Designing a minibinder against Arabidopsis cytochrome b-c1 complex subunit 6-1

The target is mitochondrial cytochrome b-c1 complex subunit 6-1 from Arabidopsis thaliana.

Target sequence: MADDEVVDPKKYLEESCKPKCVKPLLEYQACVKRIQGDDSGHKHCTGQYFDYWQCIDKCVAPKLFAKLK

Starting binder sequence: SRLSIEELRDKVFEAFREQGIEEAERIILDYAREMGNAKAERLVELIFSNLRAKEEPTDEEKMRALISALIIIEEGLKRQ

Here is the predicted structure of the unmutated complex.
Amino acid sequence: MADDEVVDPKKYLEESCKPKCVKPLLEYQACVKRIQGDDSGHKHCTGQYFDYWQCIDKCVAPKLFAKLK
Amino acid sequence: SRLSIEELRDKVFEAFREQGIEEAERIILDYAREMGNAKAERLVELIFSNLRAKEEPTDEEKMRALISALIIIEEGLKRQ
């Protein structure tokens, strides 16, 4: 909403796309849980993080194009 | 004369690593303008404006913005 200055319109579309990206989200969460308490800072989930956001962005991009005139 | 999306990605991340976020952004914006796709150009500008609104964006946030912009470019190519 334009009158909610804390809410980014792109962020709103990202929220609407989250249900389509459950698989990569679960893979990211599993990675985070797997490295929790193992080694501080030695292991990471960077690839799974970007896989998730790539899924989101691929869903968001056509929605953004549709909103522009 | 126009780079493929894979070639653009490689050039963009090379520029980010060697010259920083501003040069990487410029490469993407120039590409969007060469496409002649006003919507793609506006969306890429929005992504980079949001990044610049952050006081001290992390390298992760910068890379996220570049990936998002490249996905916008890819979508724009499909719509031409």

All structures and effects on binding described here are computed predictions, not laboratory measurements.

1. With E23A+I71T+I72Y, the binder is predicted to hold the target about as tightly, so the starting design remains the baseline. On binder helix 4, the smaller T71 keeps target D57 and K58 but loses Q54, while Y72 trades target F65 for K10 and L64. These shifts may offset each other. Position 23, on binder helix 2, makes no lasting contact.

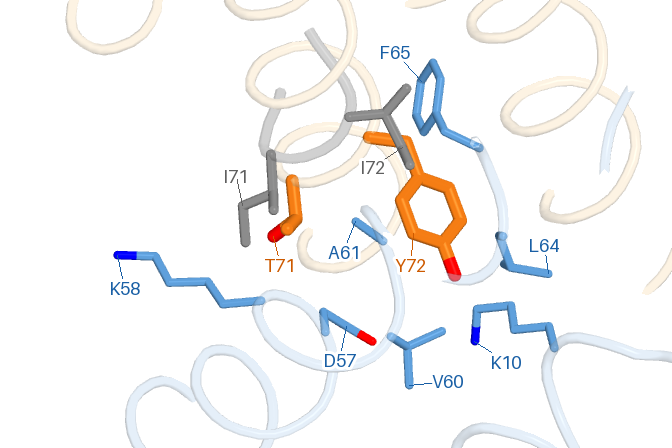
I72Y and I71T near target K10, D57, K58 and L64, with old side chains gray, new ones orange and target residues blue. Each close-up shows one of several predicted models, with close polar atoms joined by dashes; the text follows the consensus of the predictions, so the two can differ.

2. The binder receives N37V+K39I+N50Q. The predicted outcome is a decline, and the baseline stays. K39, on binder helix 3, lies against target F65, L68 and K69 and hydrogen-bonds to the L68 backbone, whereas both asparagines only graze the target. An isoleucine side chain cannot form that bond, a possible cause, although this candidate cannot be placed reliably.

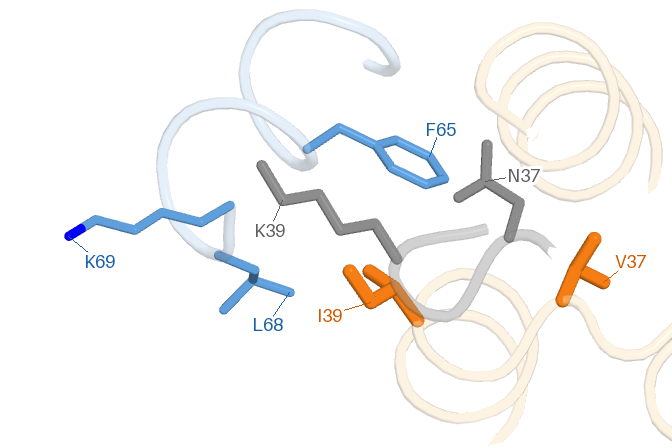
K39I and N37V near target F65, L68 and K69.

3. For I47T+E60L+I72Y, the predicted binding outlook is slightly positive, and this becomes the baseline. On binder helix 4, E60 touches only target Y49, while L60 also reaches T46 and F50; leucine plausibly suits this aromatic patch. Binder Y72 adds target L64 to A61 and F65, and the shorter T47 nearly lets go of target K10. No single replacement can take the credit.

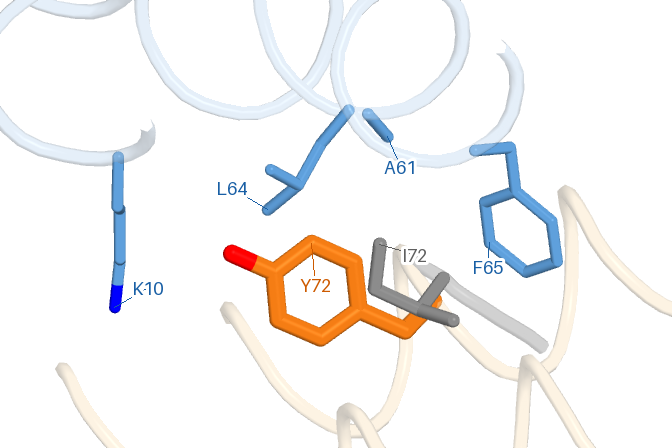
I72Y among target K10, A61, L64 and F65.

4. With D10R+E41Q+G76A in place, the binder is expected to roughly match the baseline, which is retained. The added methyl of binder A76 rests on target F65, but binder A40 loses that same ring, perhaps an even exchange. The other two replacements make no stable target contact.

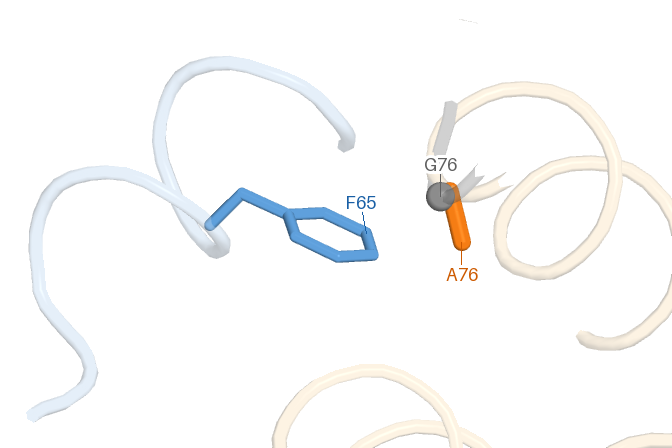
G76A beside target F65.

5. The modelled interface for K39F+R64H+S68R is about as good as the baseline's, and the candidate is set aside. Salt bridges to target E14 and D57 pass from binder R64 to R68, while H64 keeps target W53 and hydrogen-bonds to D57. The relocated positive charge may compensate. Binder F39 gives up hydrogen bonds to the target backbone but adds packing against L64.

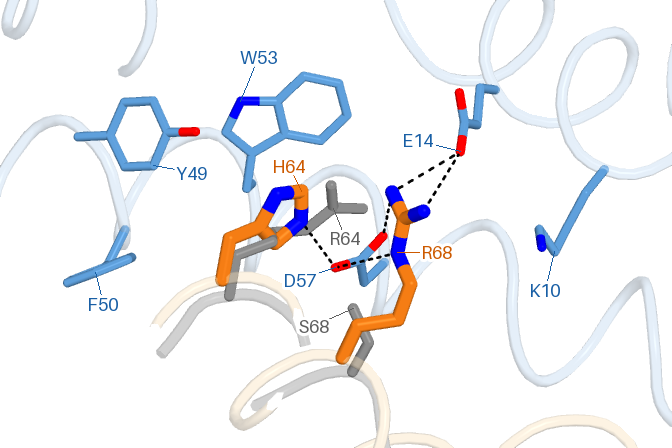
R64H and S68R near target K10, E14, W53 and D57.

6. With I5V+I71T+Y72I, predicted binding is about as tight, and the baseline stands. Binder T71 loses target Q54, and I72 keeps only target F65, while position 5 stays out of contact. New packing of binder L46 and T47 against target K10 may make up the difference.

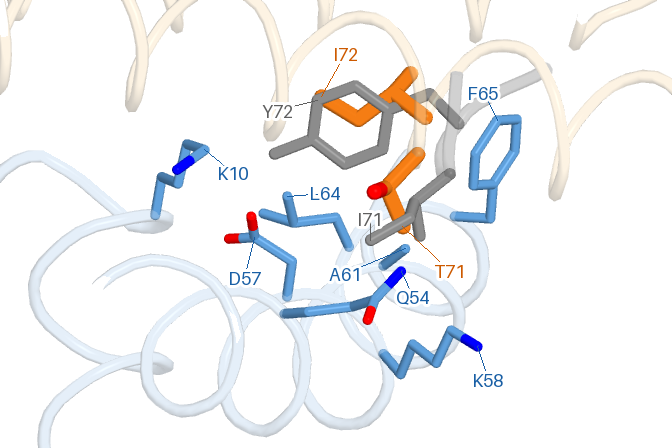
I71T and Y72I near target Q54, D57, K58 and F65.

7. The replacements S49A+I71T+G76A are made. Predicted binding declines, so they are dropped. Binder T71 now touches only target D57, and position 49 makes no lasting contact. Binder A76 gains target F65 as A40 and Y72 lose it, and binder R64 loses its salt bridge to target E14. The losses may outweigh the gains.

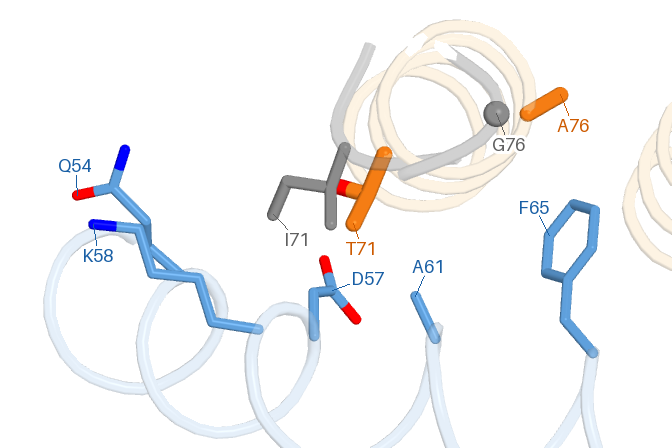
I71T and G76A near target Q54, D57, K58 and F65.

8. For E23A+S49A+I71T, the computed outlook is negative, and the baseline holds. Neither alanine engages the target, but binder T71 loses target Q54, and binder A40 and L60 lose target F65 and F50, respectively. Both candidates carrying S49A fare worse, which hints at an indirect effect without isolating one.

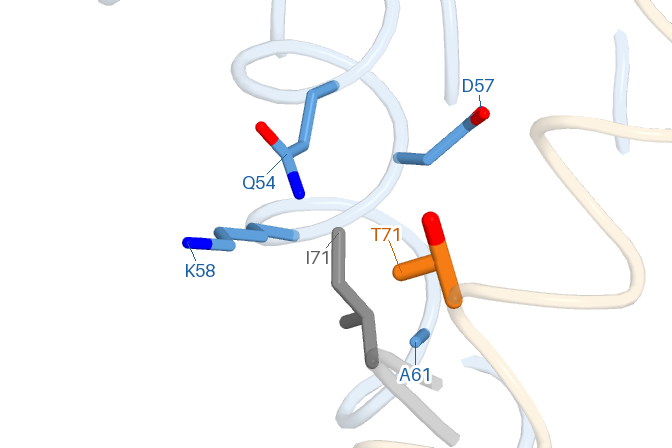
I71T beside target Q54, D57, K58 and A61.

9. With R42D+L43M+S68L in place, the binder is predicted to underperform the baseline and is not kept. Its position on the target is uncertain. In the baseline, binder L43 nestles against target L64, F65 and L68, and binder S68 hydrogen-bonds to target D57. Methionine may fit that patch less well, and a leucine side chain cannot replace the bond. R42D also reverses a charge at the interface edge.

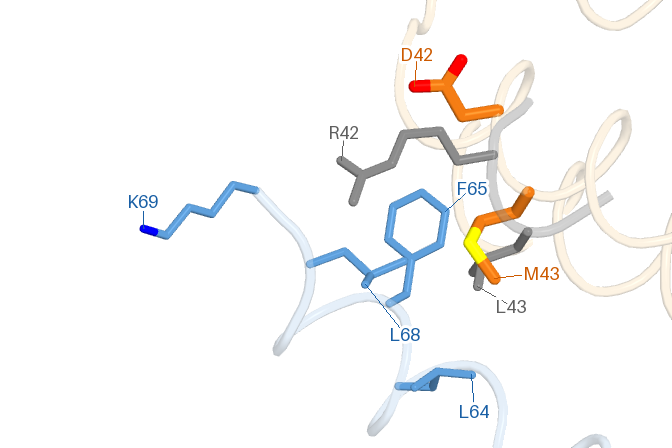
L43M and R42D near target L64, F65, L68 and K69.

10. The modelled interface for A40Y+L60Y+E75I is far worse than that of the baseline, which stays. No dependable arrangement emerges. Binder A40 and E75 both border target F65 in the baseline, and binder L60 meets target Y49 and F50. Two bulky tyrosines might therefore crowd both ends of the site.

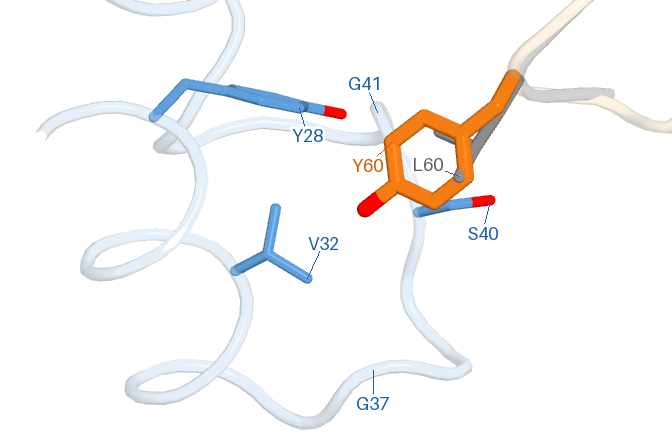
L60Y, with the old binder laid onto the new pose, near target Y28, V32 and S40.

11. With L46E+I71T+R79Q, the binder is predicted to bind far more tightly and becomes the baseline. The replaced residues' own contacts do not explain this: E46 has no steady partner, T71 loses target Q54, and Q79 keeps target F65 but loses a hydrogen bond to the P62 backbone. Elsewhere, binder F13 gains target F50, binder M63 gains target T46, and binder L60 trades target F50 for a backbone hydrogen bond to Y49. The binder may simply seat better. Earlier candidates with I71T show no gain, so that replacement alone is an unlikely cause.

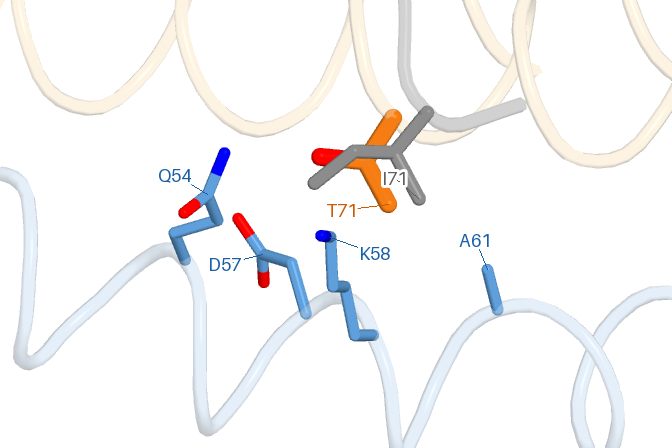
I71T near target Q54, D57, K58 and A61.

12. The binder receives F16L+E45N+E55G. The predicted outcome is a slight improvement, and all three are carried forward. They sit on helix 1, helix 3 and a loop, without lasting target contact before or after, so contacts leave the gain unexplained.

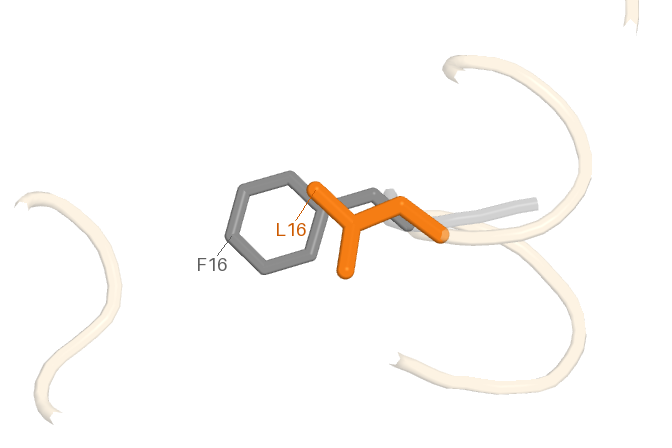
F16L, with no target residue close enough to draw.

13. For M63F+E74Q+E75K, the predicted outlook is strongly negative, and the baseline is unchanged. No trustworthy placement is found. In the baseline, binder M63 fits against target T46, Y49 and F50, where a rigid ring may not substitute for a flexible chain. E75K reverses a charge beside target A61, P62 and F65, and E74Q removes one near target K58. Any of these could contribute.

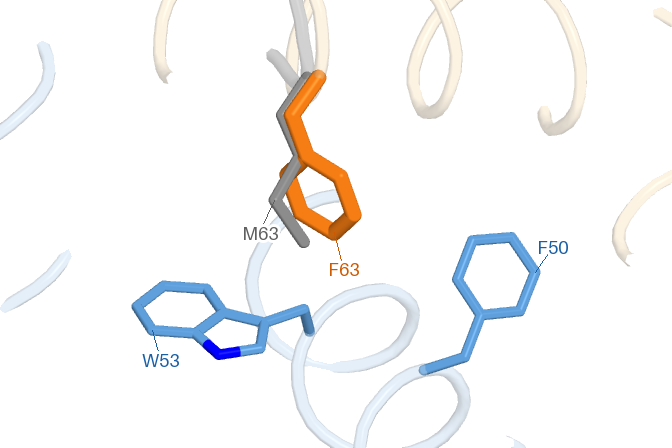
M63F, with the old binder laid onto the new pose, near target F50 and W53.

14. With S1N+D10E+Q79E in place, the binder is expected to fall short of the baseline and is discarded. Binder E79 still touches target F65, and the other two sites make no stable contact. Binder K39 loses its hydrogen bond to the target L68 backbone, and binder M63 loses target Y49, suggesting an indirect cost.

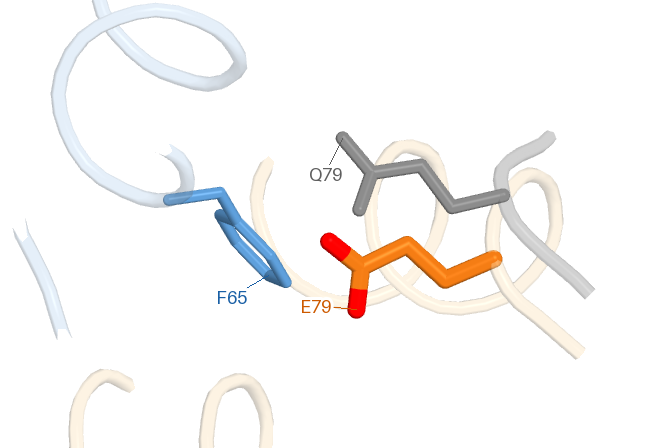
Q79E beside target F65.

15. The computed interface for A40F+L60V+R64K is far worse, so the baseline remains. The new contacts cannot be read reliably. Binder R64 bridges target E14 and D57 while lying on W53, a combination lysine may not reproduce, and the shorter V60 may miss target Y49. As in candidate 10, a large ring at binder position 40 accompanies a large decline, though position 60 changes both times too.

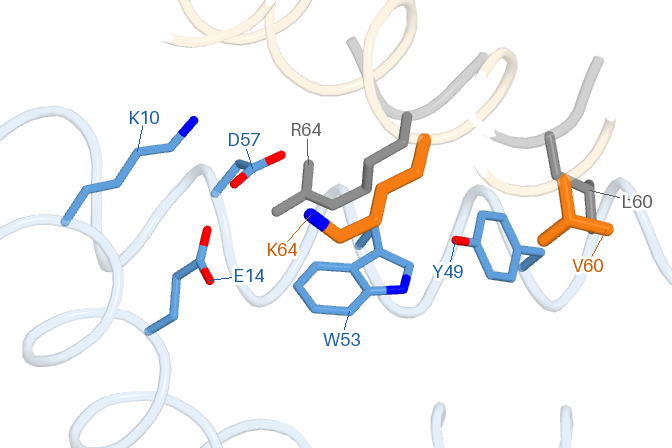
R64K and L60V near target E14, Y49, W53 and D57.

16. With I27M+G55E+Q79R, the binder is predicted to bind about as tightly, and the baseline is kept. Binder R79 regains its hydrogen bond to the target P62 backbone, while binder K39 and S68 lose bonds to target F65 and K10, respectively. The other two sites stay out of contact. This suggests that R79Q alone does not account for the gain in candidate 11.

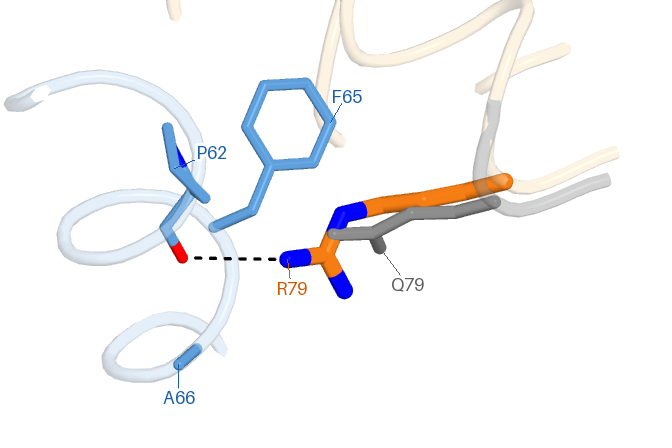
Q79R near target P62, F65 and A66.

17. The replacements D10E+Y72I+Q79R are made. Predicted binding is essentially unchanged, and they are not adopted. Binder I72 gives up target A61 and L64, and binder K39 loses both bonds to the target backbone. New hydrogen bonds from binder R79 and T47 to target P62 and K10 may compensate. Binder E10 has no steady partner.

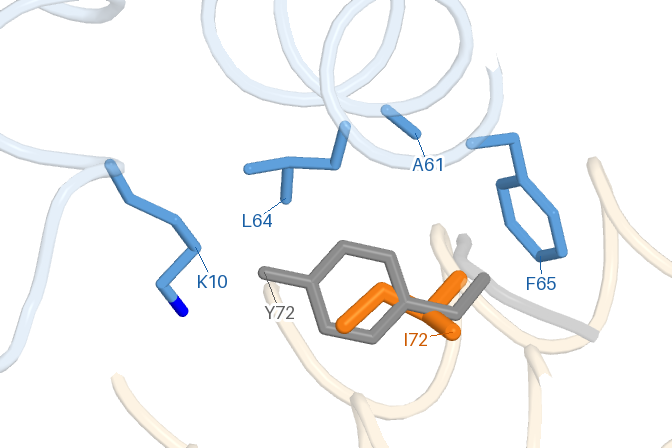
Y72I among target K10, A61, L64 and F65.

18. For G55E+Y72I+Q79R, the computed outlook is neutral, leaving the baseline in place. Again binder I72 keeps only target F65, binder R79 bonds to target P62, and binder K39 loses its hydrogen bonds; loop position 55 stays clear. Tyrosine's wider reach seems dispensable in this setting.

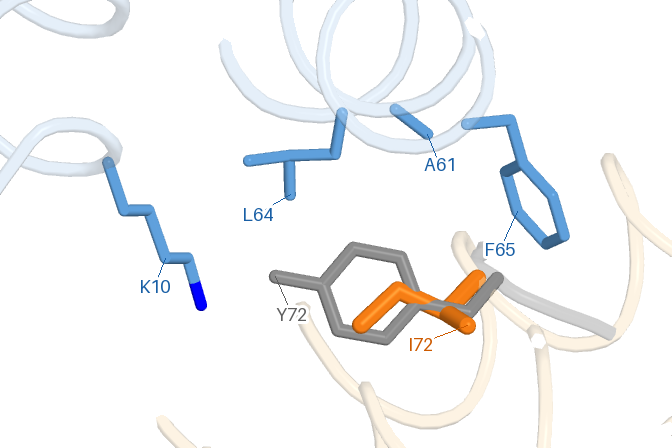
Y72I near target K10, A61, L64 and F65.

The best design is candidate 12, predicted to bind far better than the start. It combines I47T+E60L+I72Y, L46E+I71T+R79Q and F16L+E45N+E55G.

Final binder sequence: SRLSIEELRDKVFEALREQGIEEAERIILDYAREMGNAKAERLVNETFSNLRAKGEPTDLEKMRALISALTYIEEGLKQQ

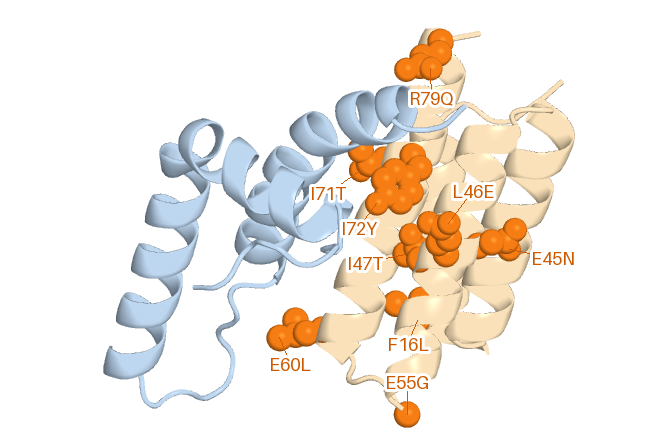
The final complex, with the target pale blue, the binder pale orange and side chains that differ from the start as orange spheres.

The predictions favor a binder that covers two hydrophobic patches and pairs with the charges between them. Around target Y49, F50 and W53, they favor nonpolar side chains, supplied by binder F13, L60, M63 and I67. Around target A61, L64, F65 and L68, they favor binder L43, tyrosine or isoleucine at 72, and the long side chains of K39 and E75. In the middle, target E14 and D57 suit an arginine with a hydrogen-bonding neighbor, here binder R64 and S68. Threonine suffices at binder position 71, and either glutamine or arginine serves at 79.

The predictions disfavor combinations that put aromatic rings at binder positions 40, 60 or 63, replace E75, or put branched nonpolar side chains at 39 or 68. Each warning comes from replacements made together, so none is established for one position alone.